Scientist: The target is the HTH marR-type domain-containing protein from Methanosphaera.

Target sequence: MAHKHDKIIANYKSIGDLSSILSNSREDYILDHLNIHLHKGQLKLLEKIKKEQKPHHKAIRMKKYKELMNNDEATPEHFELHQKIFINKIKKLENKGLIKADFEVDLLPYEVEFTEKGKEILNEIDVLKQKWEDEIFKDFEDKDKLLTYLQQVAPKAAKISYARIKKQKGVY

Starting minibinder: SKSEIKKLFKQMIKIIKRFFKRLREAIEEIIEDNDDEDEDDLLEDLKIAVKVFKRYLLRKLMKVLKKMKKVIKQ

This is the structural model for those sequences.
Amino acid sequence: MAHKHDKIIANYKSIGDLSSILSNSREDYILDHLNIHLHKGQLKLLEKIKKEQKPHHKAIRMKKYKELMNNDEATPEHFELHQKIFINKIKKLENKGLIKADFEVDLLPYEVEFTEKGKEILNEIDVLKQKWEDEIFKDFEDKDKLLTYLQQVAPKAAKISYARIKKQKGVY
Amino acid sequence: SKSEIKKLFKQMIKIIKRFFKRLREAIEEIIEDNDDEDEDDLLEDLKIAVKVFKRYLLRKLMKVLKKMKKVIKQ
């Protein structure tokens, strides 16, 4: 450990704090080594689009839009704000040549697909994720044990988050 | 009647007060999400919020003004 900060991190006792450092480090590594410039929000949006593959919620978004237009108790300005912000972020990725978006009148519903350049960037992201993992575990003997323990606790954490979201938030 | 106009004016005041409360809440939410965006994206999101909320405020106020116009024509 050449830096004072590295020695401080090694003495952290919080699994949560250490996990945040790992997650942020991987994200920074990807952003620093990609062949194009993206900020954190754009990287996260690309990952979200990849995960969902298609206009995955087209019918759900259309149903929500119709309910909003006919429901006096809804907050249509809040819904429109979030939709316009999201559509603007999609357009910025399209302007970088990574996706092709098909917007109808009023910008809803819409479809998104990756361009050839976008597919190349997604593959590069996957390569960089693996390179980062190889770098931080290069001399680490017990990686398989660590993975096994994380596979045991992560589902429990996900259940806690899901239960809390259902109880506290019905927003939208 | 003068009583109906007073009620409609009070309704307009309530609409305006609720608009500023909701706009403040939306702006706070956008600022809290700022870690993942650069400064230009933050400013653009704030402009969208003002534009969207302004349009809905004007729609609600125009509905009340139309009701006032009908009352005055009587």

The structures here are computed, and every effect on binding comes from calculation rather than experiment.

Take D36R with D41Y. The binder's loop residue Asp36 contacts target His39, Lys40, Gly41 and Lys44, while its Asp41 bonds to His39 and Lys92. What happens?

Colleague: Predicted affinity decreases. Arg36 finds no lasting partner, and Tyr41 lies against target His39 and Lys92 and hydrogen-bonds to Gln42. The salt bridges to Lys44 and Lys92 are gone, suggesting that this lysine-rich patch prefers acids.

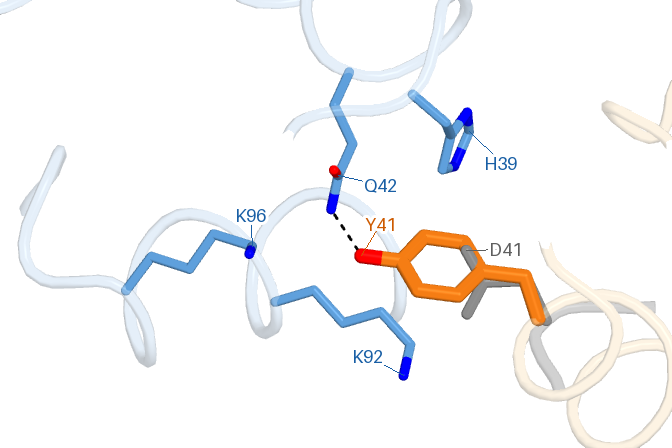
D41Y beside target His39, Gln42 and Lys92, with the old side chain gray, the new one orange and target residues blue. Only one of the repeated predictions is pictured each time, with dashes for its possible hydrogen bonds; the text goes by what most predictions agree on, which may be fewer bonds.

Scientist: What about D36N with V52M? Besides Asp36, this replaces a valine in binder helix 2 that rests against target Glu77, Glu80, Leu81 and Lys84.

Colleague: Predicted affinity decreases sharply, and the binder cannot be placed reliably. Asparagine lacks the charge to pair with Lys44 and methionine may be too long, but either could be responsible.

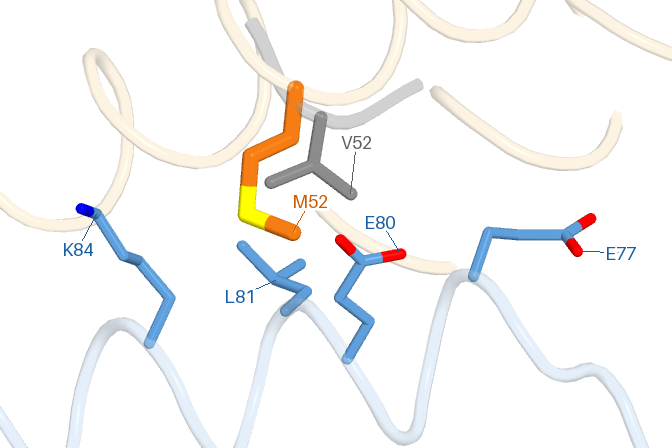
V52M with target Glu77, Glu80, Leu81 and Lys84.

Scientist: Next are D38S and F53Y. Binder Asp38 grazes target His39, and Phe53 lies against Glu77 and Leu81.

Colleague: Predicted affinity increases, so this variant becomes the working design. Ser38 and Tyr53 touch the same residues as before, which leaves the gain unexplained.

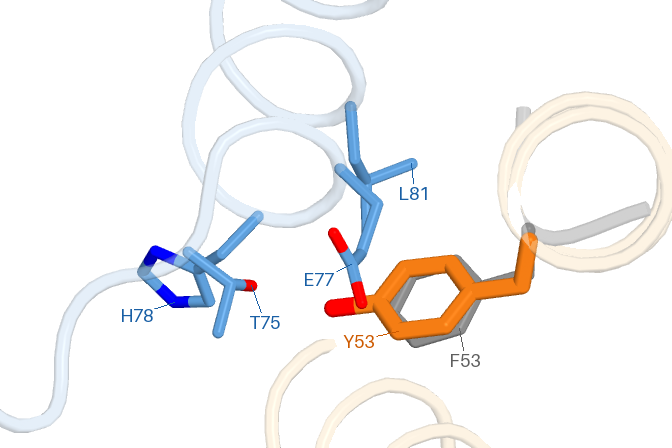
F53Y with target Thr75, Glu77, His78 and Leu81.

Scientist: And A49Q with V52A? Binder Ala49 touches target Leu81, while Val52 now meets Glu77, Glu80 and Lys84.

Colleague: There is a large decrease in predicted affinity, with no dependable binding arrangement. Glutamine may crowd Leu81, and alanine may leave a gap where valine sat.

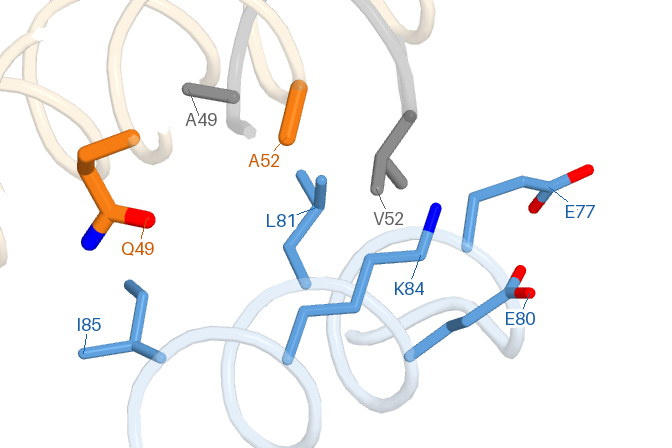
V52A and A49Q near target Glu77, Glu80, Leu81 and Lys84.

Scientist: How about E37A with Y56F? Binder Glu37 forms a salt bridge with target Lys89. Tyr56 covers Pro76, Glu77 and Glu80, hydrogen-bonding to the last.

Colleague: The pair decreases predicted affinity. Ala37 only brushes His39, and Phe56 keeps the packing without the hydrogen bond. Giving up the Lys89 contact with nothing in return may be the cost, though the mutations can't be separated.

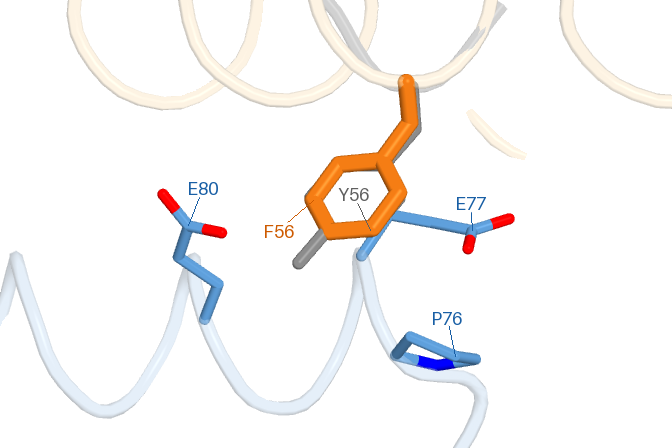
Y56F with target Pro76, Glu77 and Glu80.

Scientist: Consider A26Y with D36Y. Binder Ala26 is just within reach of target Leu81, and Asp36 holds the stretch from His39 to Lys44.

Colleague: Predicted affinity decreases steeply, and no trustworthy complex emerges. A large ring may not fit at either position, and tyrosine cannot replace the salt bridge to Lys44.

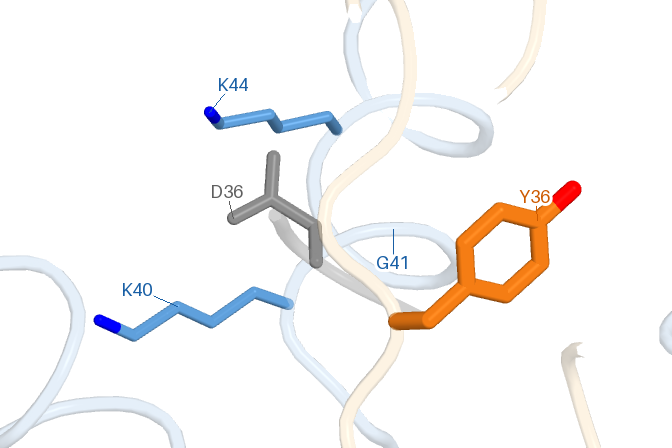
D36Y, overlaid on the earlier design's pose, with target Lys40, Gly41 and Lys44.

Scientist: What of Y53H with Y56F? Binder Tyr53 contacts target Glu77 and Leu81, and Tyr56 bonds to Glu80.

Colleague: Predicted affinity decreases. His53 keeps only Glu77, binder Ile30 also loses Leu81, and Phe56 cannot bond to Glu80. A smaller, more polar ring at 53 probably covers the hydrophobic leucine less well.

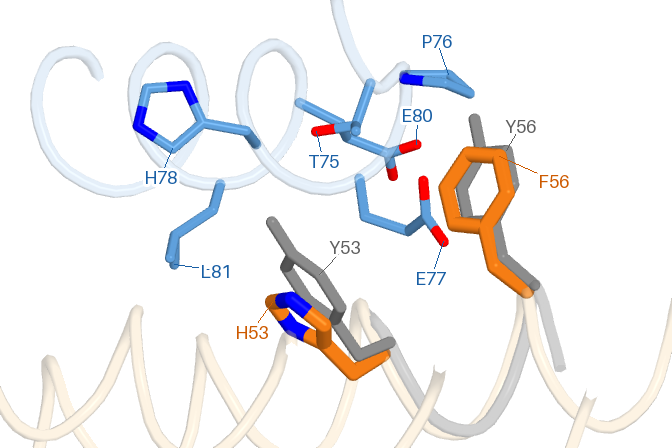
Y56F and Y53H near target Pro76, Glu77, Glu80 and Leu81.

Scientist: Then E37D with R55E. Binder Glu37 pairs with target Lys89, and Arg55 pairs with Glu80 while sitting near the similarly charged Lys84.

Colleague: Predicted affinity stays about level, and the working design stands. Asp37 keeps the Lys89 salt bridge and touches His39. Glu55 trades repulsion from Lys84 for repulsion from Glu80, so the arginine's salt bridge seems dispensable here.

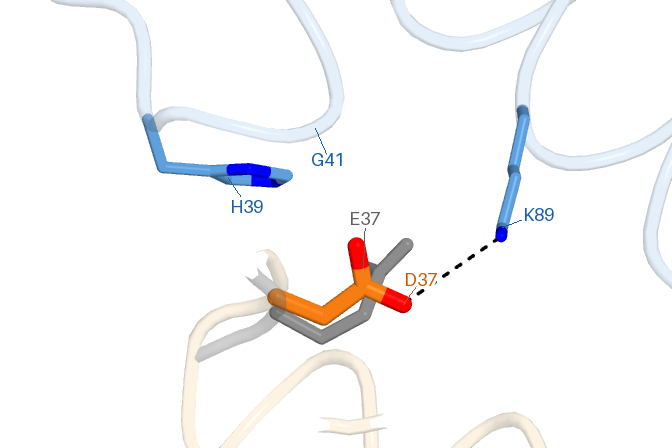
E37D with target His39, Gly41 and Lys89.

Scientist: Suppose the mutations are E37F and I48L. Binder Glu37 has that Lys89 bridge, and Ile48 leans on target Leu81 and Lys84.

Colleague: That increases predicted affinity, and both are carried forward. Phe37 nestles against target Gly41, Gln42 and Lys89, while Leu48 reaches Ile85 as well. Binder Asp45 takes over the Lys89 salt bridge, although some contacts elsewhere lapse. The ring may add buried surface while the lysine keeps an acidic partner, but neither mutation can claim the gain alone.

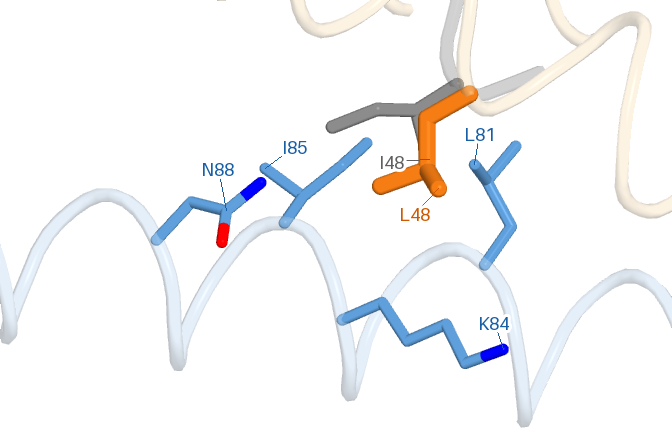
I48L with target Leu81, Lys84, Ile85 and Asn88.

Scientist: What do S38N and D40S do? Binder Ser38 now rests on target His39, and Asp40 has no regular partner.

Colleague: They decrease predicted affinity. Asn38 hardly reaches His39, and Ser40 stays unengaged. Binder Asp36 gains contact with His39 but loses its Gly41 backbone bond and Lys44 salt bridge, and Asn34 loses its bond to Lys89. The loop has probably shifted.

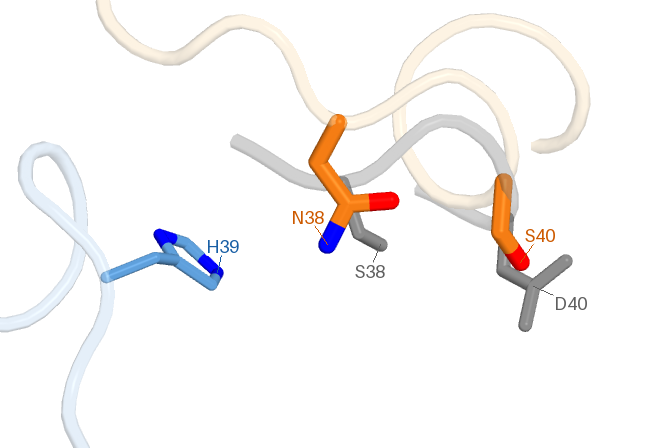
S38N and D40S with target His39.

Scientist: Now L48Q with V52R. Binder Leu48 spans target Leu81, Lys84 and Ile85, and Val52 touches Glu77 and Glu80.

Colleague: The decrease in predicted affinity is large. Gln48 retains only Lys84. Arg52 pairs with Glu80 and touches Leu81, but brings positive charge near Lys84. A new salt bridge apparently cannot make up for putting polar groups on this hydrophobic patch.

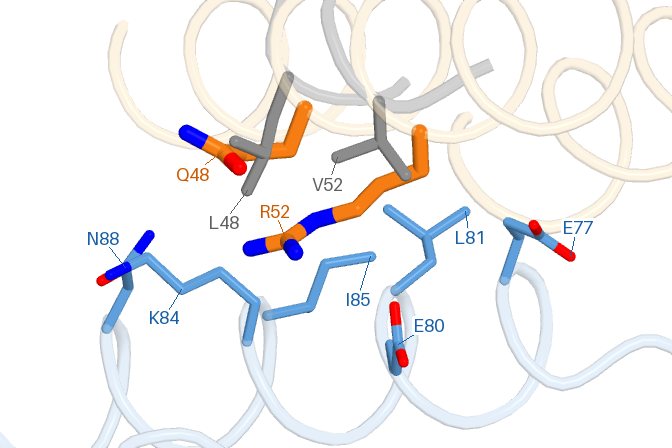
V52R and L48Q near target Glu80, Leu81, Lys84 and Ile85.

Scientist: And R22L with F37Y? Binder Arg22 lies against target Thr75, and Phe37 against Gly41, Gln42 and Lys89.

Colleague: Here predicted affinity decreases greatly. Leu22 scarcely meets Thr75, and Tyr37 bonds to the Gly41 backbone but leaves Gln42. Farther off, binder Tyr53 loses Leu81, and Tyr56 loses Pro76 and its Glu80 bond. The whole binder may sit differently, though which mutation causes that is unclear.

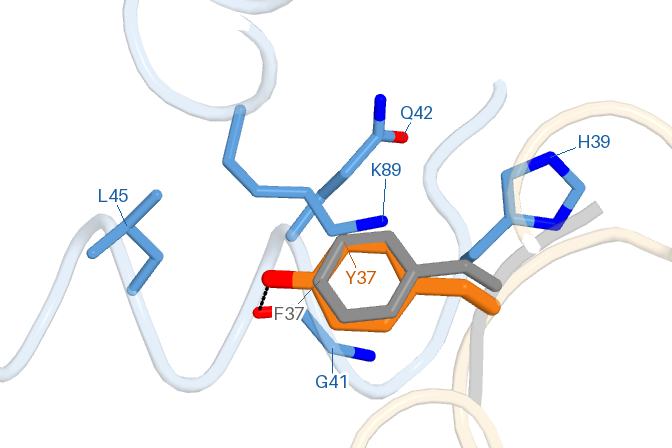
F37Y with target Gly41, Gln42 and Lys89.

Scientist: What about R22P with I30L, both in binder helix 1? Arg22 touches target Thr75, and Ile30 touches Ile85.

Colleague: Predicted affinity decreases. Leu30 still meets Ile85, but Pro22 leaves Thr75 and binder Asn34 loses its Lys89 bond. Proline may distort the helix, and both replacements of Arg22 weaken the Thr75 contact.

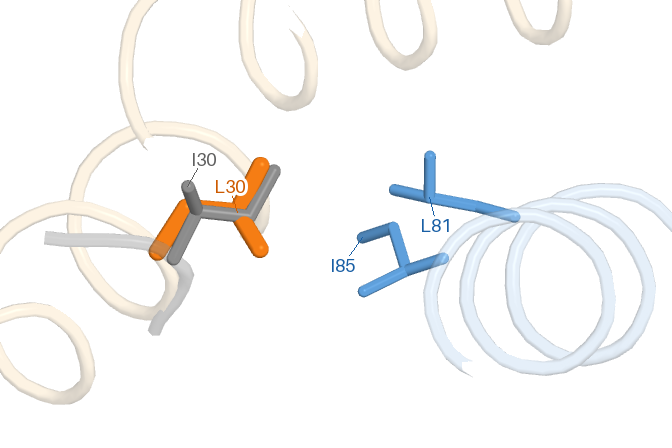
I30L with target Leu81 and Ile85.

Scientist: How do Y53H and Y56F fare in the present working design? Binder Tyr53 still touches target Glu77 and Leu81, and Tyr56 still bonds to Glu80.

Colleague: Again there is a decrease in predicted affinity. His53 gives up Leu81 and Phe56 the hydrogen bond, which fits the idea that the leucine needs covering.

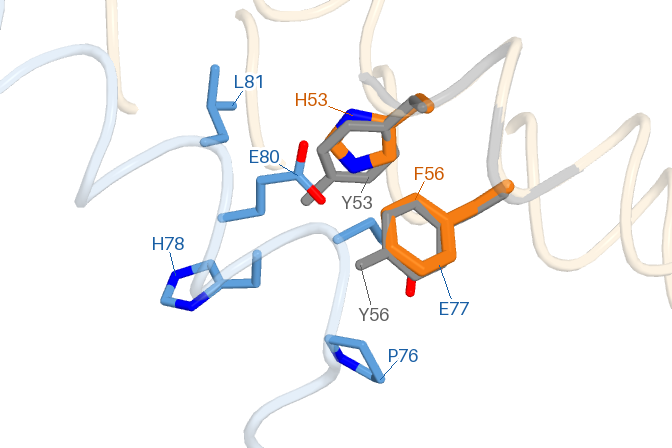
Y56F and Y53H with target Glu77, His78, Glu80 and Leu81.

Scientist: Take V52N with R55N. Binder Val52 contacts target Glu77 and Glu80, and Arg55 pairs with Glu80.

Colleague: Predicted affinity decreases markedly, and the binder's position becomes uncertain. Since the variant with R55E was tolerated, a polar side chain at 52 is the likelier cause.

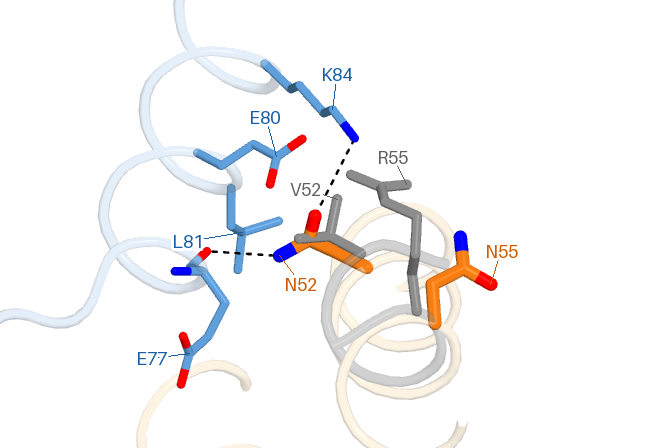
V52N and R55N with target Glu77, Glu80, Leu81 and Lys84.

Scientist: And D33I with V52I? Binder Asp33 has no stable target contact, while Val52 sits against Glu77 and Glu80.

Colleague: An increase in predicted affinity makes this the working design. Ile52 adds target Leu81, binder Ile30 regains that leucine, and Ile33 skims His82. Isoleucine keeps valine's branched shape with one more carbon, plausibly filling the space better, though D33I may contribute.

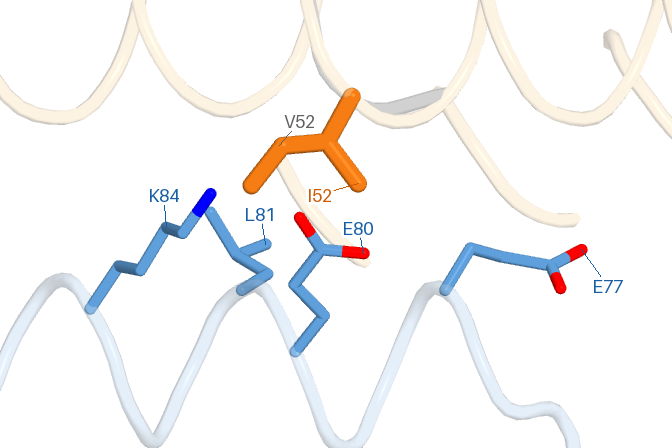
V52I with target Glu77, Glu80, Leu81 and Lys84.

Scientist: What about Y56F with K60R? Binder Tyr56 touches target Pro76 and Glu77 and bonds to Glu80, while Lys60 now pairs with Glu77.

Colleague: Predicted affinity is essentially unchanged, so neither is kept. Phe56 preserves the packing and Arg60 the salt bridge. The hydroxyl at 56 seems to matter little here, hinting that its partner mutations drove the earlier decreases.

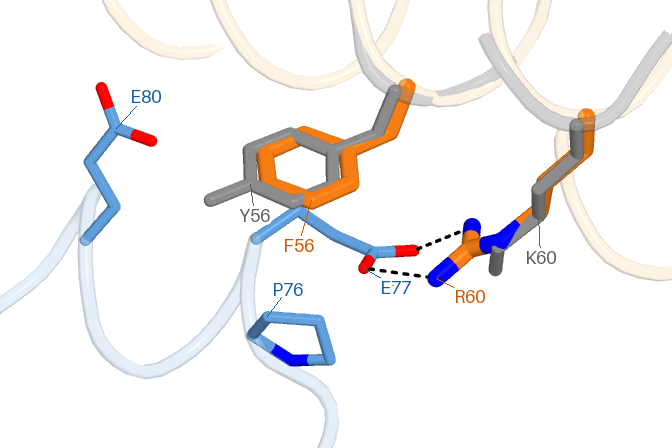
Y56F and K60R with target Pro76, Glu77 and Glu80.

Scientist: And Q11R with K60R? Binder Gln11 has no consistent target contact, and Lys60 has its bridge to Glu77.

Colleague: Predicted affinity holds steady, and the working design stays. Arg11 remains unengaged and Arg60 pairs with Glu77, so either positive side chain seems to serve at 60.

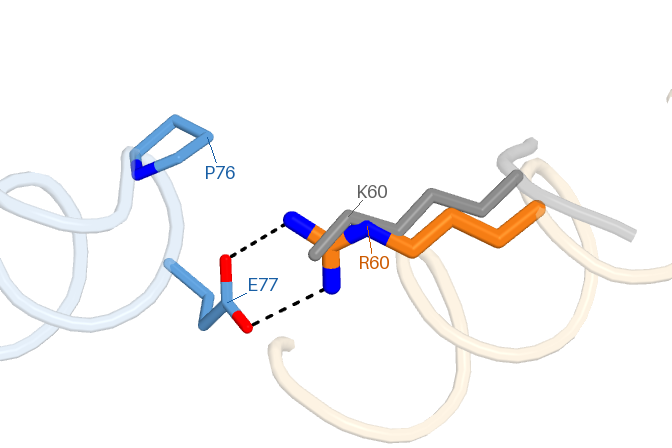
K60R with target Pro76 and Glu77.

Scientist: Which design is best overall?

Colleague: The one carrying D33I, E37F, D38S, I48L, V52I and F53Y. Its predicted affinity is far above the starting design's, and its interface is modelled with confidence.

Final sequence: SKSEIKKLFKQMIKIIKRFFKRLREAIEEIIEINDDFSEDDLLEDLKLAVKIYKRYLLRKLMKVLKKMKKVIKQ

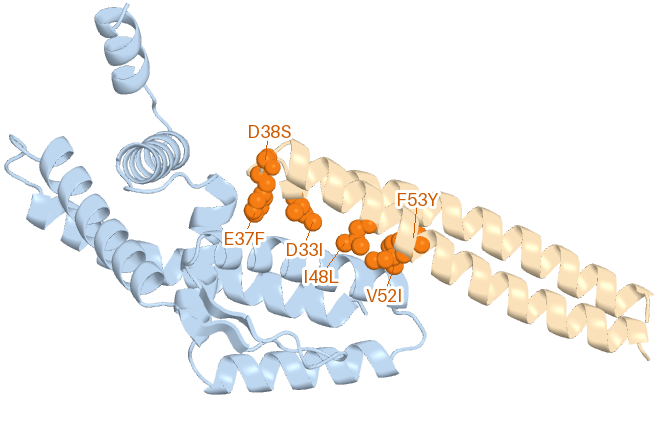
The final complex, with the target pale blue, the binder pale orange and side chains that differ from the start as orange spheres.

Scientist: So what does this target want from a binder?

Colleague: The predictions favor hydrophobic cover over target Leu81 and Ile85, supplied by binder Ile30, Leu48, a small Ala49, a branched Ile52 and the ring of Tyr53. An aromatic ring at 56 lies over target Pro76 and Glu77, and phenylalanine at 37 suits the surface around Gly41 and Gln42.

Around that center they favor complementary charge: binder Asp36 facing target Lys44, Asp45 facing Lys89, Asp41 and Glu44 facing Lys92, and lysine or arginine at 60 facing Glu77. Position 55 looks more permissive.

Because mutations came in pairs, the cautions are inferences. The predictions disfavor replacing binder Asp36 or Arg22, asparagine at 38, histidine at 53, polar side chains at 48, 49 or 52, and anything at 52 much smaller or longer than valine or isoleucine.